Researcher: How does an antibody grip a surface where greasy side chains on beta strands lie among polar groups, lysines and aspartates? It has to cover the former without leaving the latter stripped of water and unpaired. That is the problem at this site on a DUF424 domain-containing protein from Nitrososphaerota.

The target is: MFSARLINHKDTCMLNICDTELLGRTLNRGSFTLKISEKYYAEKVVEKEEAKEMLKRSDNINMVGKEIISLSVDMGIGTQDGVKEIDGVPFLIVFKM

The starting antibody Fv is: VH: QVQLVQSGAEVKKPGASVKVSCKGSGYTNTLRFMHWVRQAPGQRLEWIGEIRARKNKTYYNQKFKGRVTLTVDISASTAYMELSSLRSEDTAVYYCARLVYFDWSSYGLDVWGQGTLVTVSS VL: DVVMTQSPLSLPVTPGEPASISCRSSQSLLFIGEFSQLNWYLQKPGQSPQLLIYGAFFRASGVPDRFSGSGSGTDFTLKISRVEAEDVGVYYCMQTLYDPYTFGQGTKVEIK

Modeller: All structures and binding outcomes here are computed predictions, not measurements. Numbering runs sequentially along each chain. I label antibody residues heavy or light; the others belong to the target. Each variant is compared with the reference, the best design so far.

Researcher: What does heavy W104N do in CDR-H3?

Modeller: Predicted affinity rises, and this variant becomes the reference. The tryptophan lies against target Leu34, Lys35, Tyr40 and Tyr41. Asparagine instead sits against Met14 and Asn60, hydrogen bonding to Asn16 and the Leu15 backbone. Its amide can both donate and accept hydrogen bonds, which probably suits these polar strand groups. The gain comes despite losses elsewhere, including the salt bridge from heavy Asp103 to target Arg29.

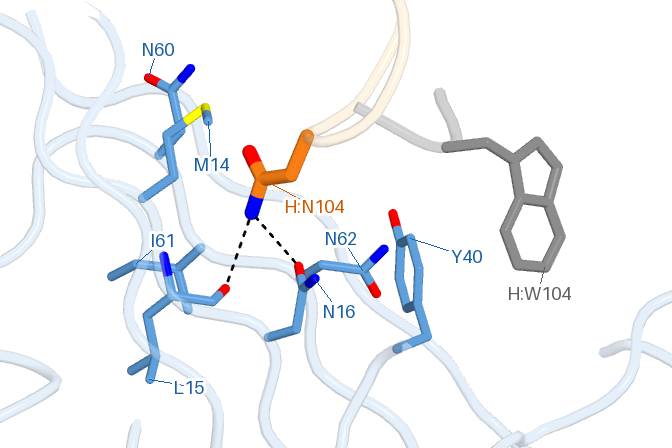
Heavy W104N, with the old side chain gray, the new one orange, and target residues including Met14, Leu15, Asn16 and Asn60 blue. These views use one predicted model apiece and draw its polar contacts as dashes; the text goes by what most predictions agree on, which may be fewer bonds.

Researcher: And heavy D103L + Y107L, in the same loop?

Modeller: The pair ranks lower. Heavy Leu103 finds hydrophobic company in target Leu34, Phe91 and Ile93, whereas the aspartate only grazes the surface. But heavy Leu107 gives up tyrosine's hydrogen bond and packing with His9, and heavy Asn104 loses both hydrogen bonds. Those losses may outweigh the new packing.

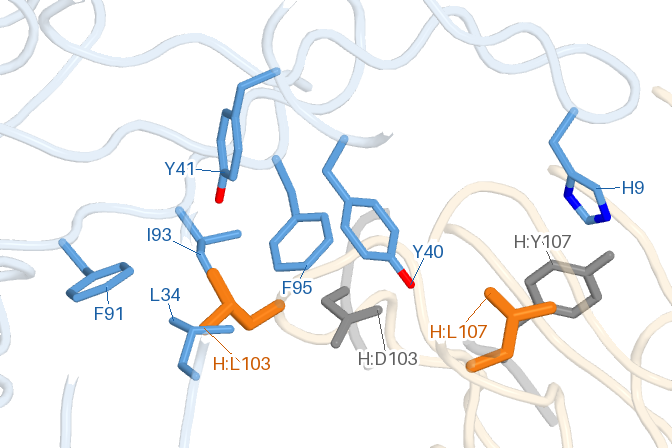
Heavy D103L + Y107L with target His9, Leu34, Phe91 and Ile93.

Researcher: What about light E34V, in CDR-L1?

Modeller: Predicted affinity falls sharply. The glutamate forms a salt bridge with Lys39 on a target helix, which uncharged valine cannot do. That is a plausible cause, although the variant has no reliable bound structure to inspect.

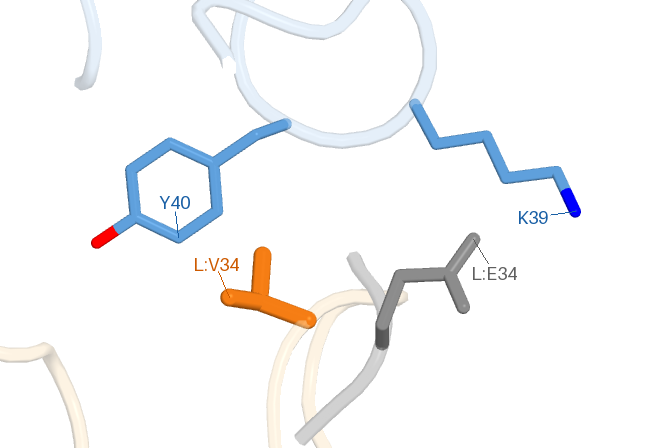
Light E34V beside target Lys39 and Tyr40.

Researcher: How does heavy F102W + light D99N fare, changing both CDR3 loops?

Modeller: It underperforms badly in silico, and its placement on the target is uncertain. In the reference, heavy Phe102 just brushes target Phe95, while light Asp99 pairs with Lys10. Tryptophan adds bulk and asparagine removes a charge; either could be responsible.

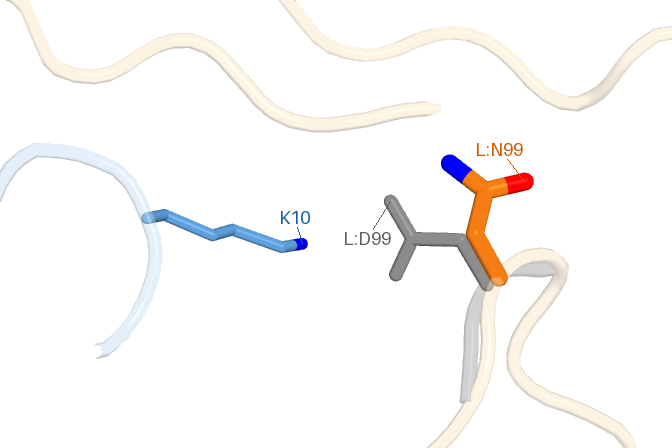
Light D99N beside target Lys10.

Researcher: What happens with heavy R54T + Y107P, in CDR-H2 and CDR-H3?

Modeller: It ranks far lower, with no trustworthy pose. Heavy Arg54 normally makes a salt bridge to target Asp59 and a hydrogen bond to the Met97 backbone, and threonine lacks its charge and reach. Proline removes the ring that meets His9 and may also distort the loop. The effects cannot be separated here.

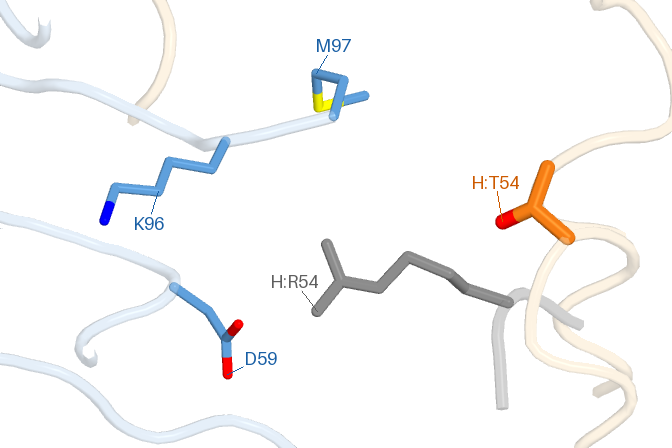
Heavy R54T with target Asp59, Lys96 and Met97.

Researcher: And heavy F102P + N104D, both in CDR-H3?

Modeller: Predicted affinity falls steeply, and the new contacts cannot be read with confidence. Aspartate resembles asparagine in shape but lacks its donor group, so it may disrupt the bonds to target Leu15 and Asn16. Heavy Phe102 has little contact to lose, though proline there could reshape the loop.

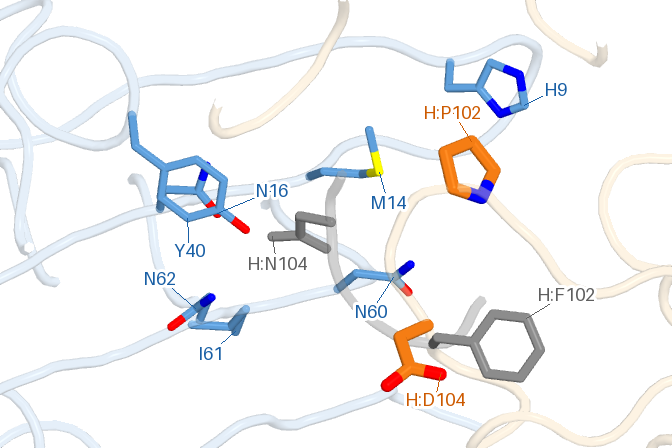
Heavy F102P + N104D with target residues including Met14, Asn16 and Asn60.

Researcher: What does light F35I + T96S do, in CDR-L1 and CDR-L3?

Modeller: It outperforms the reference in silico, so both mutations are carried forward with heavy W104N. Light Phe35 rests on target Tyr40, whereas isoleucine makes no lasting contact, and neither residue at light position 96 does. Heavy Ser105 gains a hydrogen bond to Tyr40. Smaller side chains may let the loops settle differently, but the contacts explain little and single out neither mutation.

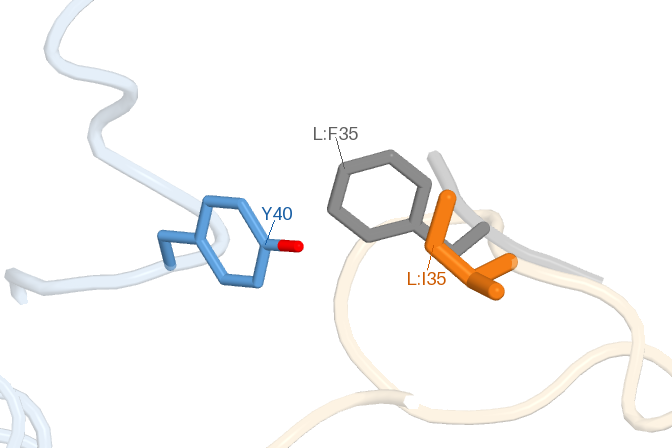
Light F35I with target Tyr40.

Researcher: What about heavy Y107L alone?

Modeller: That ranks much lower, and no dependable complex emerges. Tyrosine offers target His9 both a flat ring and a hydrogen bond, and leucine's side chain supplies neither. With the mutation isolated, it appears that hydrophobic bulk is not enough here.

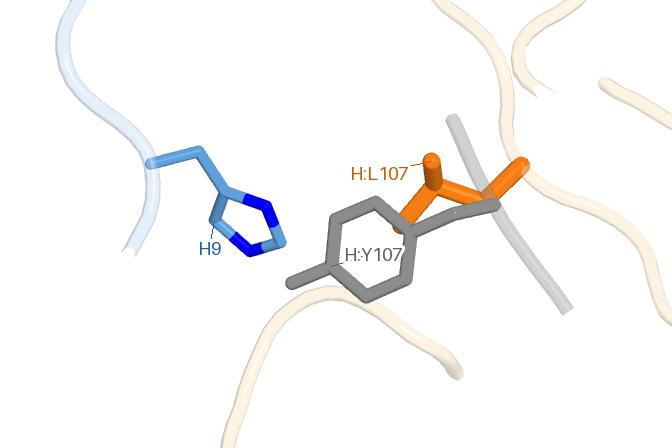
Heavy Y107L beside target His9.

Researcher: And light E34V on the current reference?

Modeller: Again predicted affinity falls sharply. This time there is a pose: valine lies against target Lys39 and Tyr40, but the salt bridge is gone. Heavy Asn104 also loses its packing on Asn60, and light Phe31 leaves Met14. Touching the lysine seems a poor substitute for pairing with its charge.

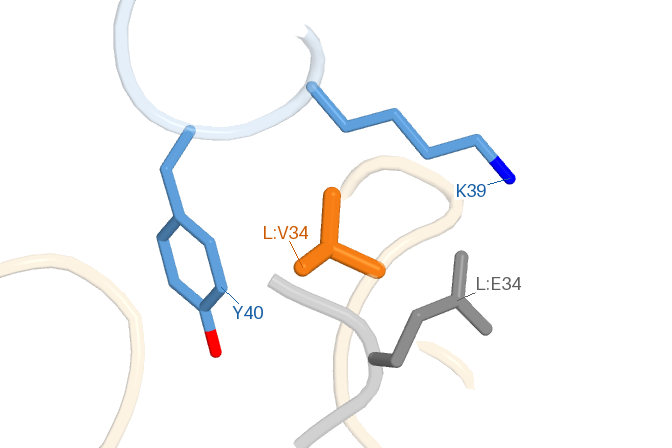
Light E34V with target Lys39 and Tyr40.

Researcher: How about heavy F33Y + light E34W, in the two CDR1 loops?

Modeller: It underperforms by a wide margin in silico, leaving the binding geometry unresolved. Heavy Phe33 only skims target Asp11 and Thr12. Tryptophan, like valine, removes the charge facing Lys39, so I suspect that change, though the added heavy-chain hydroxyl may contribute.

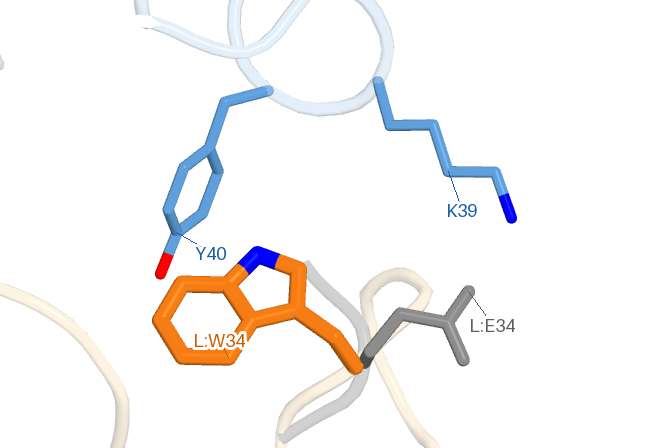
Light E34W near target Lys39 and Tyr40.

Researcher: And heavy F33Y + Y101S, pairing that CDR-H1 mutation with one in CDR-H3?

Modeller: This also ranks far lower and cannot be placed reliably. Heavy Tyr101 hydrogen bonds to target His9 and Thr12 and packs against both, plus Met14 and Phe95. Serine keeps a hydroxyl but is probably too small to span that patch. Heavy F33Y never appears alone, so its share is unknown.

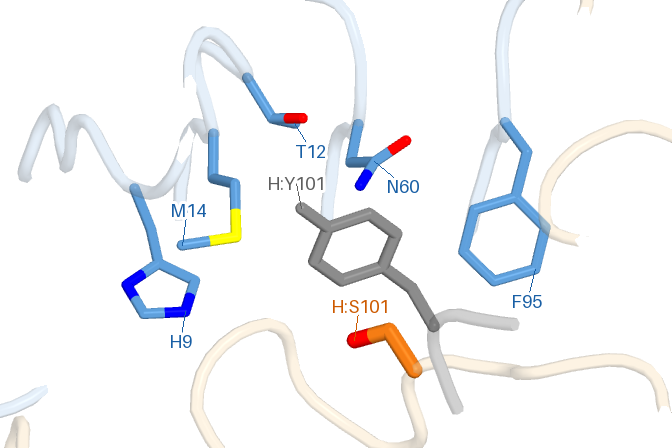
Heavy Y101S with target His9, Thr12, Met14 and Phe95.

Researcher: What comes of heavy R32S + light I32E, in the CDR1 loops?

Modeller: A large fall in predicted affinity. Serine loses arginine's hydrogen bond to the target Lys96 backbone and hardly reaches Met97. The glutamate keeps isoleucine's contact with Ile7 and adds a salt bridge to Arg5. That bridge may not repay the lost bond or the cost of putting charge beside a hydrophobic residue.

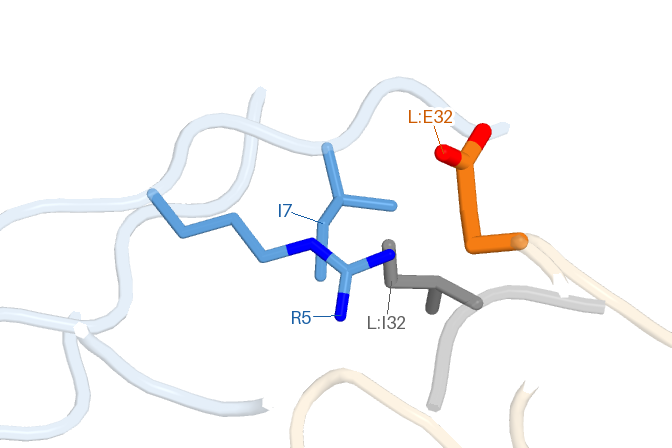
Light I32E with target Arg5 and Ile7.

Researcher: What about light F31W + E34D, both in CDR-L1?

Modeller: It ranks higher and becomes the reference. Light Phe31 contacts target Met14, while the larger tryptophan covers His9 as well. Aspartate, though shorter than glutamate, preserves the Lys39 salt bridge. Wider aromatic coverage with the charge retained plausibly explains the gain, even as heavy Ser105 loses its hydrogen bond to Tyr40. The credit belongs to the pair.

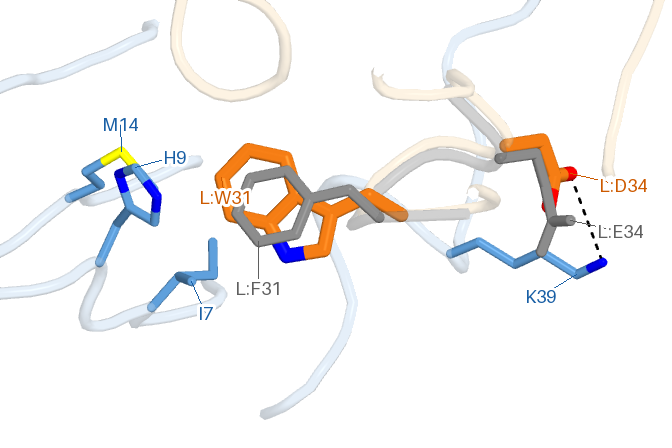
Light F31W + E34D with target Ile7, His9, Met14 and Lys39.

Researcher: And heavy T28I + Y101N, in CDR-H1 and CDR-H3?

Modeller: In silico it underperforms severely. Isoleucine turns a glancing contact with target Met97 into packing. Asparagine, however, keeps only Phe95 of tyrosine's partners, and heavy Tyr107 loses its hold on His9 too. The ring of heavy Tyr101 may therefore help organize its neighbours, though this variant does not isolate it.

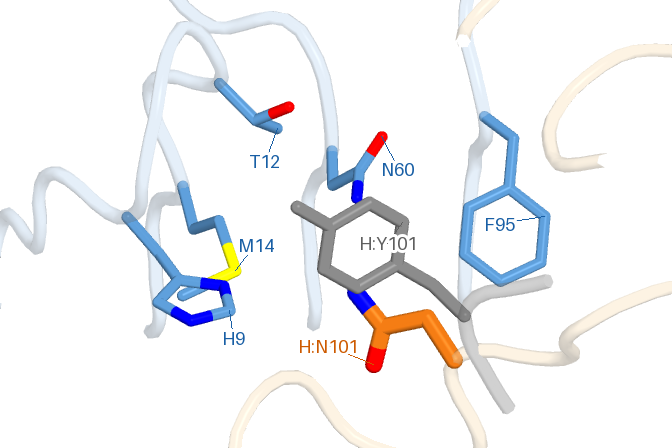
Heavy Y101N with target His9, Thr12, Met14 and Phe95.

Researcher: How does heavy R54D + D103L do?

Modeller: It ranks much lower. Charge reversal at heavy position 54 removes the bridge to target Asp59 and the Met97 backbone bond, and puts an acid near Asp11, where repulsion is likely. Heavy Leu103 again reaches Leu34, Phe91 and Ile93, and again heavy Asn104 loses Met14 and its bond to Leu15. The recurrence suggests that the leucine pulls its neighbour out of place.

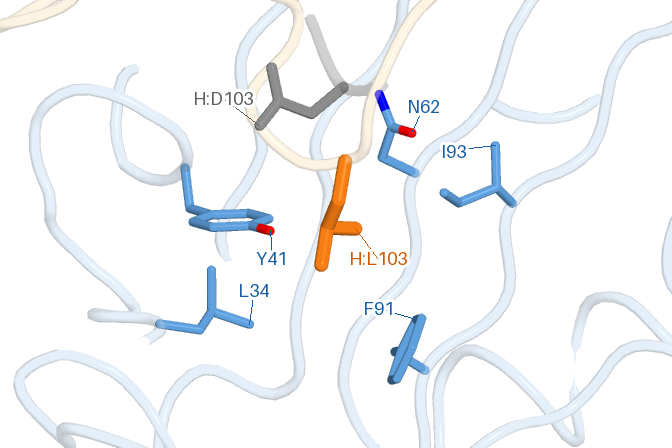
Heavy D103L with target residues including Leu34, Phe91 and Ile93.

Researcher: What does heavy Y59K do in CDR-H2?

Modeller: Predicted affinity falls. Tyrosine lies against target Lys10, while the new lysine finds no steady partner. Nearby contacts shift: heavy Phe33 now meets Lys10, heavy Glu50 stops packing against it, and the positive heavy Arg52 comes close to it. A ring probably suits that lysine's hydrocarbon stem better than another positive charge does.

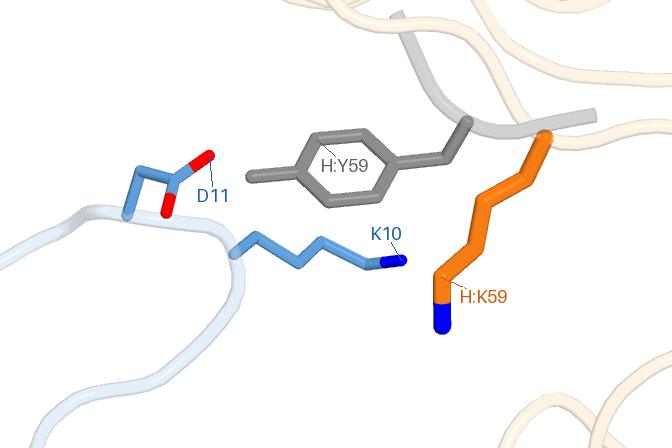
Heavy Y59K with target Lys10 and Asp11.

Researcher: And heavy R52Y, in the same loop?

Modeller: That variant greatly underperforms in silico. Arginine packs along target Lys10 and Asp11, forms a salt bridge with Asp11 and hydrogen bonds to Thr12. Tyrosine retains only the Lys10 contact, and heavy Tyr101 loses packing on His9 and Thr12. New polar contacts elsewhere, including heavy Tyr59 to Asp11, apparently do not compensate.

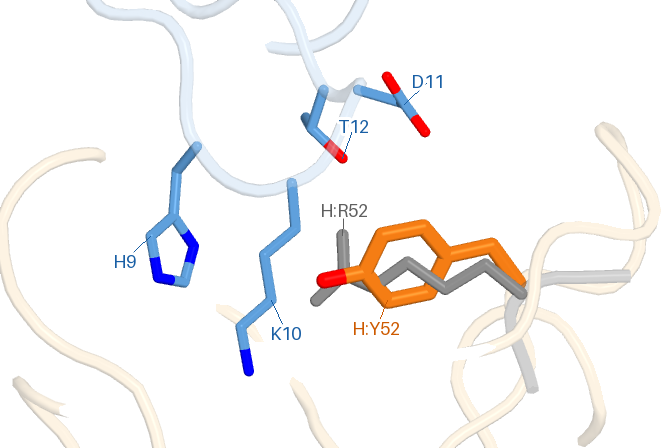
Heavy R52Y with target His9, Lys10, Asp11 and Thr12.

Researcher: Which design is best overall?

Modeller: The one carrying heavy W104N and light F31W + E34D + F35I + T96S. It ranks far higher than the start and has a confidently predicted interface, though whether it really binds is unknown.

Its sequence is: VH: QVQLVQSGAEVKKPGASVKVSCKGSGYTNTLRFMHWVRQAPGQRLEWIGEIRARKNKTYYNQKFKGRVTLTVDISASTAYMELSSLRSEDTAVYYCARLVYFDNSSYGLDVWGQGTLVTVSS VL: DVVMTQSPLSLPVTPGEPASISCRSSQSLLWIGDISQLNWYLQKPGQSPQLLIYGAFFRASGVPDRFSGSGSGTDFTLKISRVEAEDVGVYYCMQSLYDPYTFGQGTKVEIK

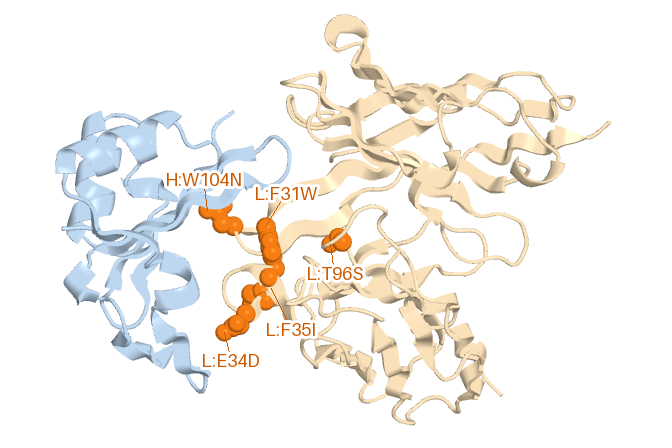
The final complex, with the target pale blue, the antibody pale orange and side chains that differ from the start as orange spheres.

Researcher: So what does this target want from a binder?

Modeller: The predictions favor aromatic rings over the strand surface around target His9 and Met14, supplied by heavy Tyr101, heavy Tyr107 and light Trp31, with both tyrosines also hydrogen bonding to His9. Beside them, they prefer a small neutral amide at heavy position 104, bonding to Asn16 and the target backbone.

Around that centre they favor matched charges: an acid at light position 34 for Lys39, heavy Arg52 for Asp11, and heavy Arg54 for Asp59. Target Lys10 is held by heavy Glu50, light Asp99 and the ring of heavy Tyr59. Single mutations support heavy positions 52, 59, 104 and 107 and light position 34; the rest is inferred from pairs or contacts.

They disfavor shrinking the central rings, removing paired charges and crowding like charges together. Proline in CDR-H3 is also suspect, although it appears only in pairs. Extra hydrophobic contact, as with leucine at heavy position 103, looks like a poor trade when it costs existing hydrogen bonds.